Reading a Predicted Antibody Interface, One Variant at a Time

The target is a DUF4476 domain-containing protein from Methylobacterium: MAHYIKVVDGVVAVEQGGPDHLSKEEICGADAMQFVKAPPAVQAGFVQQSDGSFAPPPPPPAVANPTITSKADLFRRCTDQEAEAIEAALAAQPVRKRRLFETAQYISSDDPDFADLRAAAVKMFGADRAGELLAAS
The starting binder is an antibody Fv, its heavy chain marked H: and its light chain L:, each numbered sequentially from its first residue: VH: QVQLQQSGAELVKPGASVKLSCKASGYTFTNYYMYWVKQRPGQGLEWIGEIITSNGGTNFNEKFKSKATLTVDKSSSTAYMQLSSLTSEDSAVYYCTRFGLEMYWGQGTLVTVSA VL: DIQMTQSPASLSVSVGETVTITCRASENVRKLLAWYQQKQGKSPQLLVYAASYLKDGVPSRFSGSGSGTQYSLKINSLQSEDFGSYYCQHFLFDPVTFGGGTKLEIK

Folding the sequences together gives this model.
């Protein structure tokens, strides 16, 4: 059994197979020059590696549920100094971001409107302390 | 306790490069950004730039973008600054400092550029 | 960049006197301002962060105040160990910048 593949953008797009006595042109047709011989284990969807081999696509990244933090618990967890630093950083933000934060009761870890706040907390308080402040509640 | 131990004094010729080190202890190295600061004798302090120790991302004072290169080795909890194309204007004490609400400073490394 | 203008550049005073060092920012730094003491041959040491919060272990004779563009460090009843240089620094956004320093000399 001859096995041929067509690779598009580093991914196996088409598989073709047939008896060994048939030519590549007889199996793949007019587009045969776009096909290459491959082991039967190489399937559509496999990704070309730097060494020229083909491997199954990596599994999708695991999607964790977002962490939800109540804004009240955020400030209950803060020292007075940390709360002052958060308020100063917010005051330096554009009005829209300030209003979104002021009106929110909760902060989600996957919300892009709070990404800058999360980054600022990590930078100012360190990753462990920022994680404590923004832990689920 | 947080400690930042910097490498020893350097005497170098103009046009050369030097690589300074800053070994951190007493905390999780990748949890905080590292800043670098220059102080020339009898003068004030200038921020050179920062490195995100967890991923190597950097940001520089425009004045130092072509002068300084910042790197980290997470396995040894050590930050590095390389200074290139040295001139007499680069003669200074250089500090690493762990950025945060309360900053912690290394002891400084004296770099002297002399013909 | 935010410019930090610190005054005075130097000051000669006696033990027991009270001094005030000022720092003016070219823009509102929203109390994200620190004060440092640096003794000869030593690294800067944090005294005050977030304009008015004393670092643990700093004597209560030190105090910081201010808002907007005007900030002050006050040292009450000056002690002989307080001589050295003092710097303000904002950390509102990059680049962080420092004041030019105040050299405090004890008579």
């Amino acid at each position: 059994m001859a096995h041929y593949i067509k690779v598009v953008d580093g991914v196996v797009a088409v598989e073709q197979g047939g008896p060994d006595h048939l030519s590549k042109e007889e199996i793949c047709g007019a587009d045969a020059m776009q096909f290459v011989k491959a082991p039967p284990a190489v399937q559509a969807g496999f990704v070309q590696q730097s060494d020229g081999s083909f491997a199954p696509p990596p599994p999708p990244p695991a999607v964790a549920n977002p962490t939800i933090t109540s804004k009240a618990d955020l400030f209950r967890r803060c020292t007075d100094q940390e709360a002052e630093a958060i308020e100063a950083a917010l005051a330096a933000q554009p009005v829209r971001k300030r209003r979104l934060f002021e009106t929110a009761q909760y902060i989600s870890s996957d919300d892009p409107d709070f990404a800058d706040l999360r980054a600022a907390a990590v930078k100012m308080f360190g990753a462990d302390r920022a994680g404590e402040l923004l832990a689920a509640s | 306790q947080v400690q930042l131990q910097q490498s020893g004094a350097e005497l170098v010729k103009p046009g050369a490069s030097v690589k300074l080190s800053c070994k951190a202890s007493g905390y999780t190295f990748t949890n905080y950004y590292m800043y670098w600061v220059k102080q020339r004798p009898g003068q004030g302090l200038e921020w050179i730039g920062e490195i995100i120790t967890s991923n190597g991302g950097t940001n520089f004072n425009e004045k130092f973008k072509s002068k300084a290169t910042l790197t980290v080795d997470k396995s040894s909890s050590t930050a590095y600054m390389q200074l290139s194309s040295l001139t007499s204007e680069d003669s200074a004490v250089y500090y690493c400092t762990r950025f945060g609400l309360e900053m912690y400073w290394g002891q400084g490394t004296l770099v002297t550029v002399s013909a | 960049d935010i410019q930090m203008t610190q005054s005075p550049a130097s000051l000669s005073v006696s033990v027991g006197e009270t001094v005030t060092i000022t720092c003016r920012a070219s823009e509102n730094v929203r109390k994200l301002l620190a004060w440092y003491q640096q003794k000869q041959g030593k690294s800067p040491q944090l005294l005050v962060y977030a304009a008015s919060y004393l670092k643990d272990g700093v004597p209560s004779r030190f105090s910081g105040s201010g808002s907007g563009t005007q900030y002050s460090l006050k040292i009450n009843s000056l002690q002989s160990e307080d001589f050295g240089s003092y710097y303000c620094q904002h950390f509102l956004f990059d680049p962080v910048t420092f004041g030019g320093g105040t050299k405090l000399e004890i008579k």
Every structure and every outcome described here is computed by a model; none has been measured in an experiment.

Problem. Is H:N31F with H:G100M an upgrade over the running best for binding? The first substitution is in CDR-H1, the second in CDR-H3, and the running best is the starting design.

Solution. No, it's a large predicted downgrade, and the starting design stays. There, H:N31 hydrogen-bonds through its backbone to the backbone of the target's A127, rests against A127, and also hydrogen-bonds to D128. H:G100 lies only lightly against K123 and M124. The model finds no reliable placement for the variant. One possible reason is that phenylalanine gives up asparagine's polarity beside the acidic D128, but the pair can't be separated.

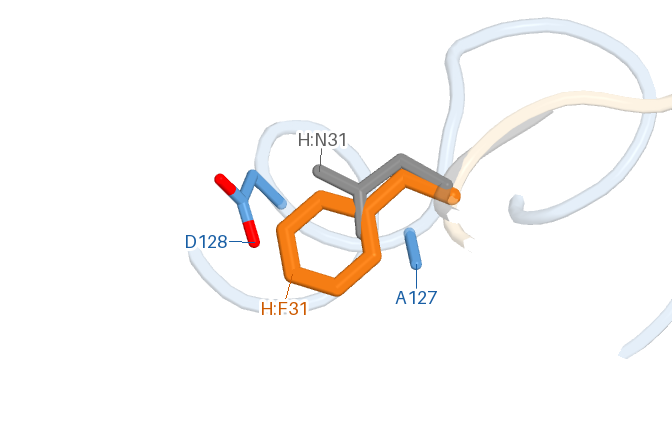
H:N31F, laid onto the earlier design's pose, with the old side chain in gray, the new one in orange and the target's A127 and D128 in blue. Dashes in these pictures mark polar contacts in a single prediction; only those that persist from model to model count as bonds in the text.

Problem. Could H:L101M (CDR-H3) with L:L32K (CDR-L1) boost the binder's hold on the target?

Solution. No, the prediction is for weaker binding, and by a lot; the starting design stays. H:L101 touches the target's Q81, M124 and F125 and shares a backbone-to-backbone hydrogen bond with M124. L:L32 sits against A88. Neither new residue gets a trustworthy position. Lysine brings a charge to a spot where leucine meets a small greasy alanine, which may hurt, though methionine could contribute too.

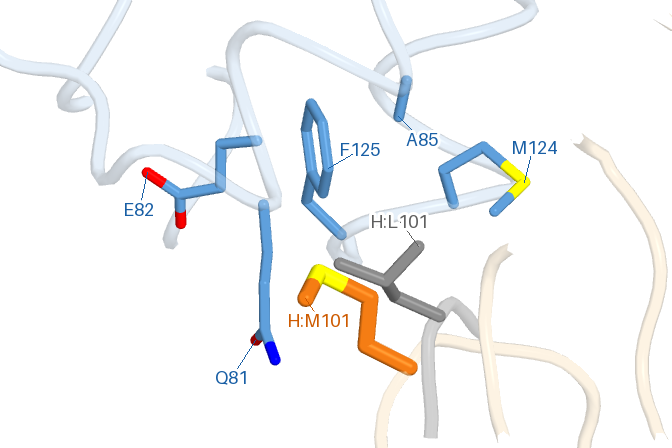
H:L101M, with the target's Q81, E82, A85, M124 and F125.

Problem. Would ordering H:Y32F (CDR-H1) with H:F99D (CDR-H3) give a better binder than the starting design?

Solution. No, a much worse binder is expected, and neither substitution is kept. H:Y32 lies against the target's F125 and G126, while H:F99 covers K123 and M124. The variant's pose is too uncertain to show new contacts. Aspartate could in principle attract K123, but it loses the aromatic surface that meets M124; that loss may matter more.

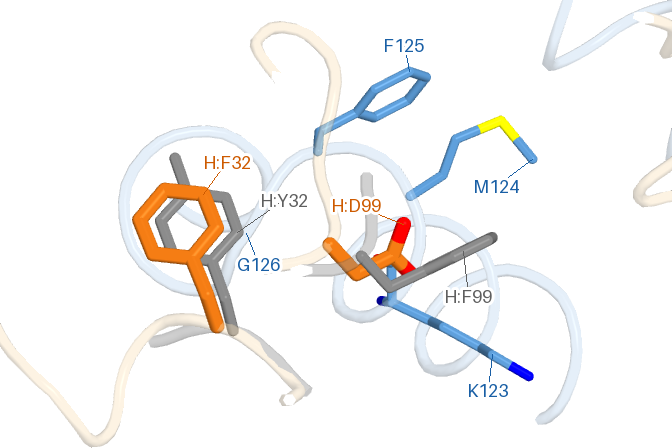
H:Y32F and H:F99D, laid onto the earlier design's pose, with the target's K123, M124, F125 and G126.

Problem. Estimate whether H:G100R (CDR-H3) with L:Y49Q (light-chain framework) improves, impairs or maintains binding.

Solution. It is predicted to impair binding severely, so the starting design remains the running best. L:Y49 both hydrogen-bonds to the target's Q81 and rests on it; H:G100 merely grazes K123 and M124. The model can't settle on how the variant docks. A plausible inference is that arginine puts bulk and positive charge near the positively charged K123, but losing the tyrosine ring may also count.

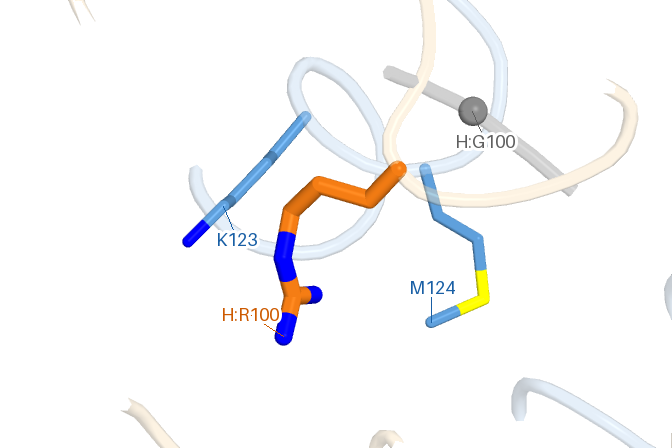
H:G100R, laid onto the earlier design's pose, with the target's K123 and M124.

Problem. Is H:F99L with H:G100K, two neighbors in CDR-H3, an upgrade over the starting design?

Solution. No, it's predicted to be a large downgrade, and the starting design stands. H:F99 contacts the target's K123 and M124, and H:G100 lies lightly beside the same two residues. Once more, the predicted placement is unreliable. Lysine, like arginine, brings length and positive charge close to K123, a likely source of strain. Leucine is still greasy but lacks phenylalanine's ring, so it isn't cleared either.

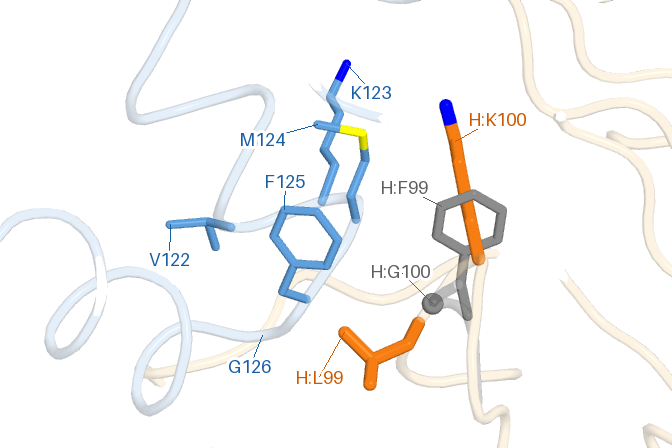
H:F99L and H:G100K, with the target's V122, K123, M124, F125 and G126.

Problem. Could H:G100L (CDR-H3) with L:F91Y (CDR-L3) strengthen the starting design's grip?

Solution. No, it is predicted to weaken binding greatly, and both substitutions are dropped. L:F91 touches the target's M124, close to where H:G100 makes its slight contact. The variant has no dependable pose. Leucine carries no charge, so repulsion from K123 can't explain every failure at H:100. Size is the common thread: each replacement is bulkier than glycine. That remains an inference, since each arrived with a partner.

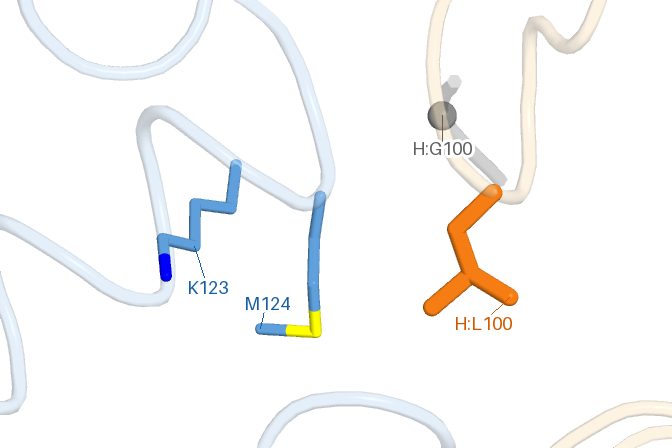
H:G100L, with the target's K123 and M124.

Problem. Would ordering H:L101Y (CDR-H3) with L:Y53F (CDR-L2) give a better binder than the starting design?

Solution. No, a far worse binder is predicted, so nothing changes. H:L101 nestles among the target's Q81, M124 and F125; L:Y53 lies on Q81 and E84. The model again fails to place the variant with confidence. Tyrosine is larger and more polar than leucine, which may not suit the space H:L101 fills. L:Y53F removes only a hydroxyl, but its share is unknown.

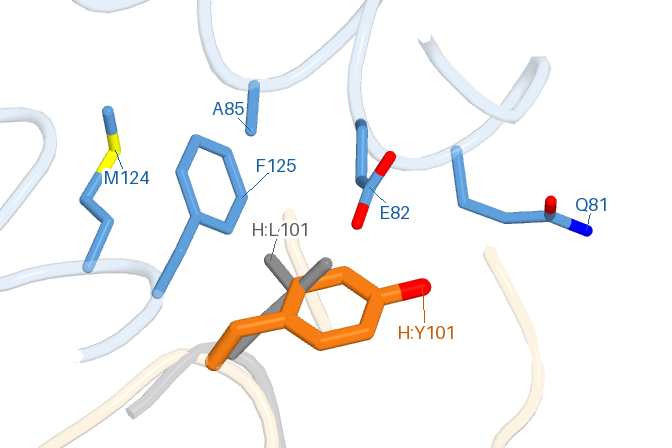
H:L101Y, with the target's Q81, E82, A85, M124 and F125.

Problem. Estimate whether H:L101T (CDR-H3) with L:Y49L (light-chain framework) improves, impairs or maintains binding.

Solution. It is predicted to impair binding, again by a wide margin, and the starting design is retained. Threonine is smaller and more polar than H:L101, so it offers less greasy surface to the target's M124 and F125. Leucine at L:49 can't make a side-chain hydrogen bond to Q81 as the tyrosine can. Either loss could matter, and the uncertain pose doesn't show which.

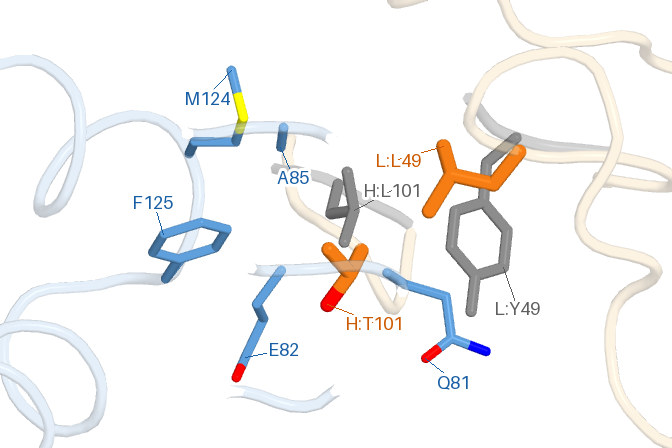
H:L101T and L:Y49L, laid onto the earlier design's pose, with the target's Q81, E82, A85, M124 and F125.

Problem. Is H:Y35F (CDR-H1) with L:R30Y (CDR-L1) an upgrade over the starting design?

Solution. Yes, it's a predicted upgrade, and both substitutions carry forward. H:F35 still rests on the target's K123 but gives up the tyrosine's hydrogen bond to it. L:R30 touched A91 and A92; L:Y30 touches A88 and A91. Elsewhere, L:Y53 gains a hydrogen bond to E84. A tyrosine ring probably suits this alanine-rich surface better than a charged arginine, though the pair was tried together.

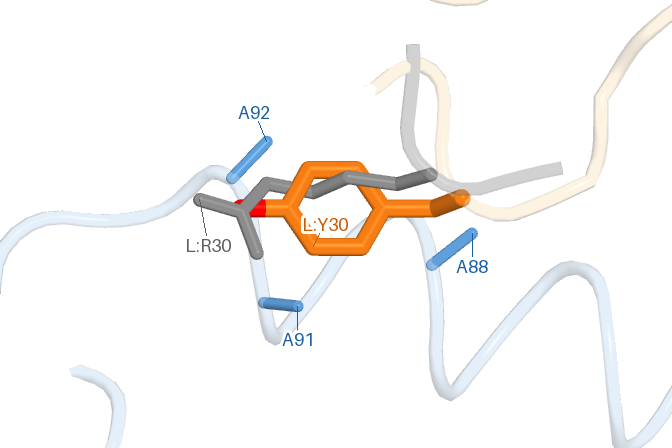
L:R30Y, with the target's A88, A91 and A92.

Problem. Could H:Y32F (CDR-H1), seen earlier beside H:F99D, now boost binding when paired with L:S52K (CDR-L2)?

Solution. Yes, stronger binding is predicted, and both join the running best. H:F32 keeps the tyrosine's contacts with the target's F125 and G126, so the hydroxyl seems dispensable. L:S52 had no steady contact; L:K52 forms a salt bridge with E84, a natural match of opposite charges. This also makes H:F99D the likelier culprit in the earlier failure, without proving it.

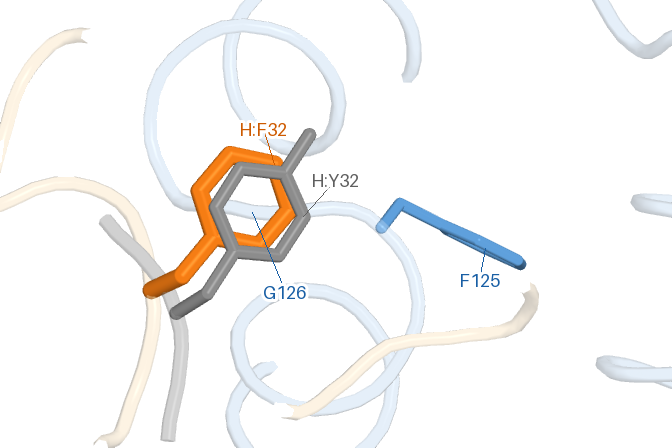
H:Y32F, with the target's F125 and G126.

Problem. Would ordering H:L101F (CDR-H3) with L:Y30R (CDR-L1), which restores the original arginine, give a better binder than the running best?

Solution. No, a worse binder is predicted, and L:Y30 and H:L101 stay. Yet H:F101 reaches more of the target than leucine did, touching Q81, E82, A85, M124 and F125 and keeping the backbone bond to M124. L:R30 holds the same three alanines, A88, A91 and A92. The contacts therefore don't explain the drop. Arginine's charge against alanines is one candidate.

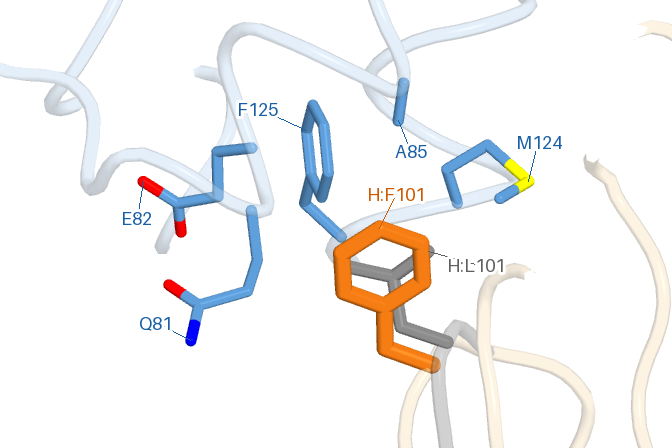
H:L101F, with the target's Q81, E82, A85, M124 and F125.

Problem. Estimate whether H:E102Q (CDR-H3) with L:F91Y (CDR-L3), the latter seen earlier beside H:G100L, improves, impairs or maintains binding.

Solution. It is predicted to improve binding, so both are carried forward. H:102 has no steady target contact before or after. L:F91 had none in the running best's pose, whereas L:Y91 meets the target's M124. H:F99 and H:L101 also gain M124, while H:L101 lets go of F125. Closer cover of greasy M124 may account for the gain; what H:E102Q adds is unclear.

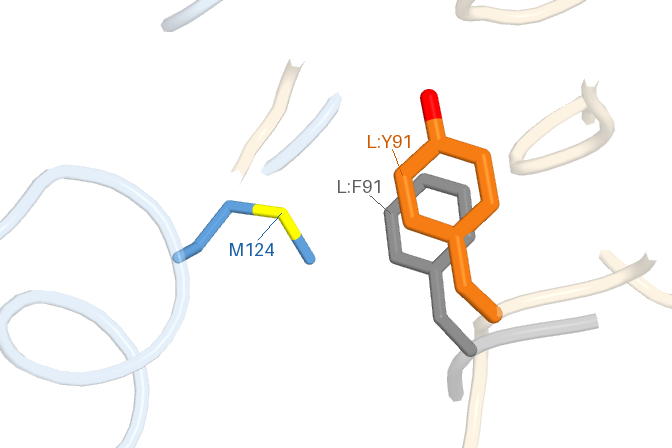
L:F91Y, with the target's M124.

Problem. Is L:L32F (CDR-L1) with L:Y49S (light-chain framework) an upgrade over the running best?

Solution. No, it's a predicted downgrade, and neither is kept. L:F32 trades the target's A85 for A89 and M124 while holding A88. L:S49 hydrogen-bonds to Q81 but loses the tyrosine's broader contact. H:L101 regains F125, yet L:Y30 leaves A88 and L:F93 leaves A92. The larger ring at L:32 may disturb its neighbors, though L:Y49S could be responsible.

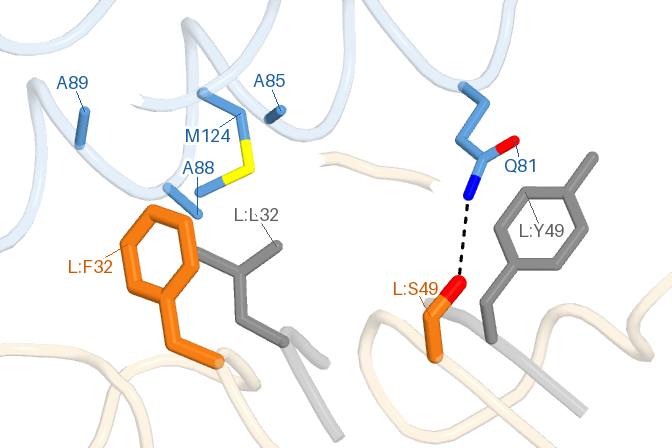
L:L32F and L:Y49S, with the target's Q81, A85, A88, A89 and M124.

Problem. Could H:L101W (CDR-H3) with L:Y53N (CDR-L2) boost the binder's hold on the target?

Solution. No, sharply weaker binding is predicted, and the running best is unchanged. H:W101 adds the target's E82 and F125 to Q81 and M124 and keeps the backbone bond. But L:N53 loses E84 and only brushes Q81, H:F99 leaves M124, L:Y49 leaves Q81, and L:F93 leaves A92. Tryptophan's bulk may cost more contacts nearby than it gains, although L:Y53N clouds the verdict.

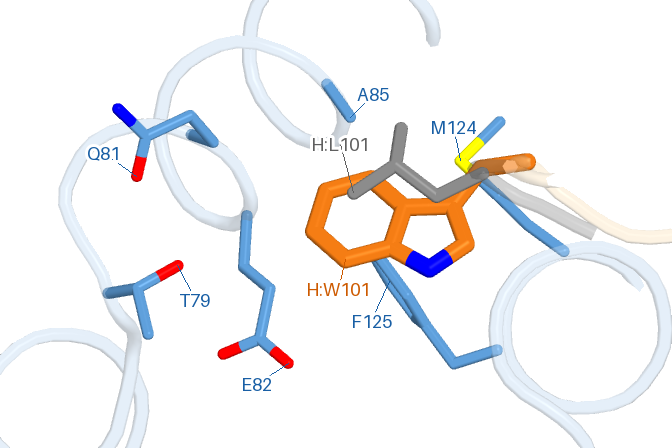
H:L101W, with the target's T79, Q81, E82, A85, M124 and F125.

The overall best is therefore the design carrying H:Y32F, H:Y35F, H:E102Q, L:R30Y, L:S52K and L:F91Y, predicted to be far better than the start: VH: QVQLQQSGAELVKPGASVKLSCKASGYTFTNFYMFWVKQRPGQGLEWIGEIITSNGGTNFNEKFKSKATLTVDKSSSTAYMQLSSLTSEDSAVYYCTRFGLQMYWGQGTLVTVSA VL: DIQMTQSPASLSVSVGETVTITCRASENVYKLLAWYQQKQGKSPQLLVYAAKYLKDGVPSRFSGSGSGTQYSLKINSLQSEDFGSYYCQHYLFDPVTFGGGTKLEIK

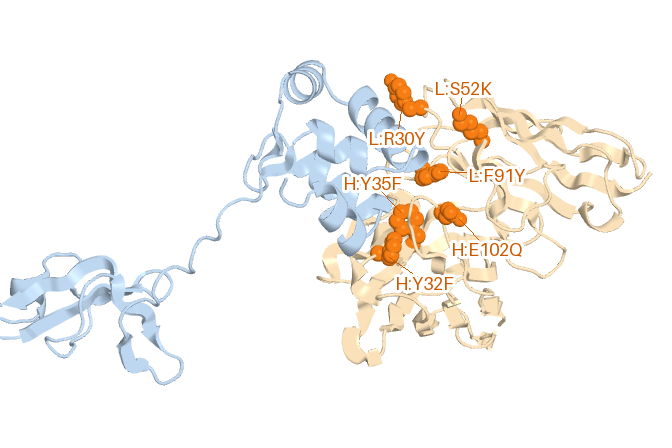
The whole final complex, target in pale blue and binder in pale orange, with side chains that differ from the start as orange spheres.

What do the predictions favor against this target? At K123, they favor aromatic residues at H:33, H:35 and H:99, with acids at H:E50 and L:D94 forming salt bridges. H:F35 does well without a hydroxyl. Around M124 and F125, they favor leucine at H:101, where methionine, threonine and three aromatics all came out behind, and aromatics at H:32, H:99 and L:91. Glycine looks safest at H:100, since four larger residues fell behind there, always with partners. Along the alanines from A85 to A92, tyrosine at L:30 and leucine at L:32 look best, and charge looks risky. Near Q81 and E84, tyrosines at L:49 and L:53 are worth keeping. L:K52 came with a gain, but its salt bridge to E84 isn't among the final design's steady contacts, so its value is less certain. H:N31 should stay until it is tested alone. Above all, a new contact is no guarantee: larger residues at H:101 gained several and still fell behind.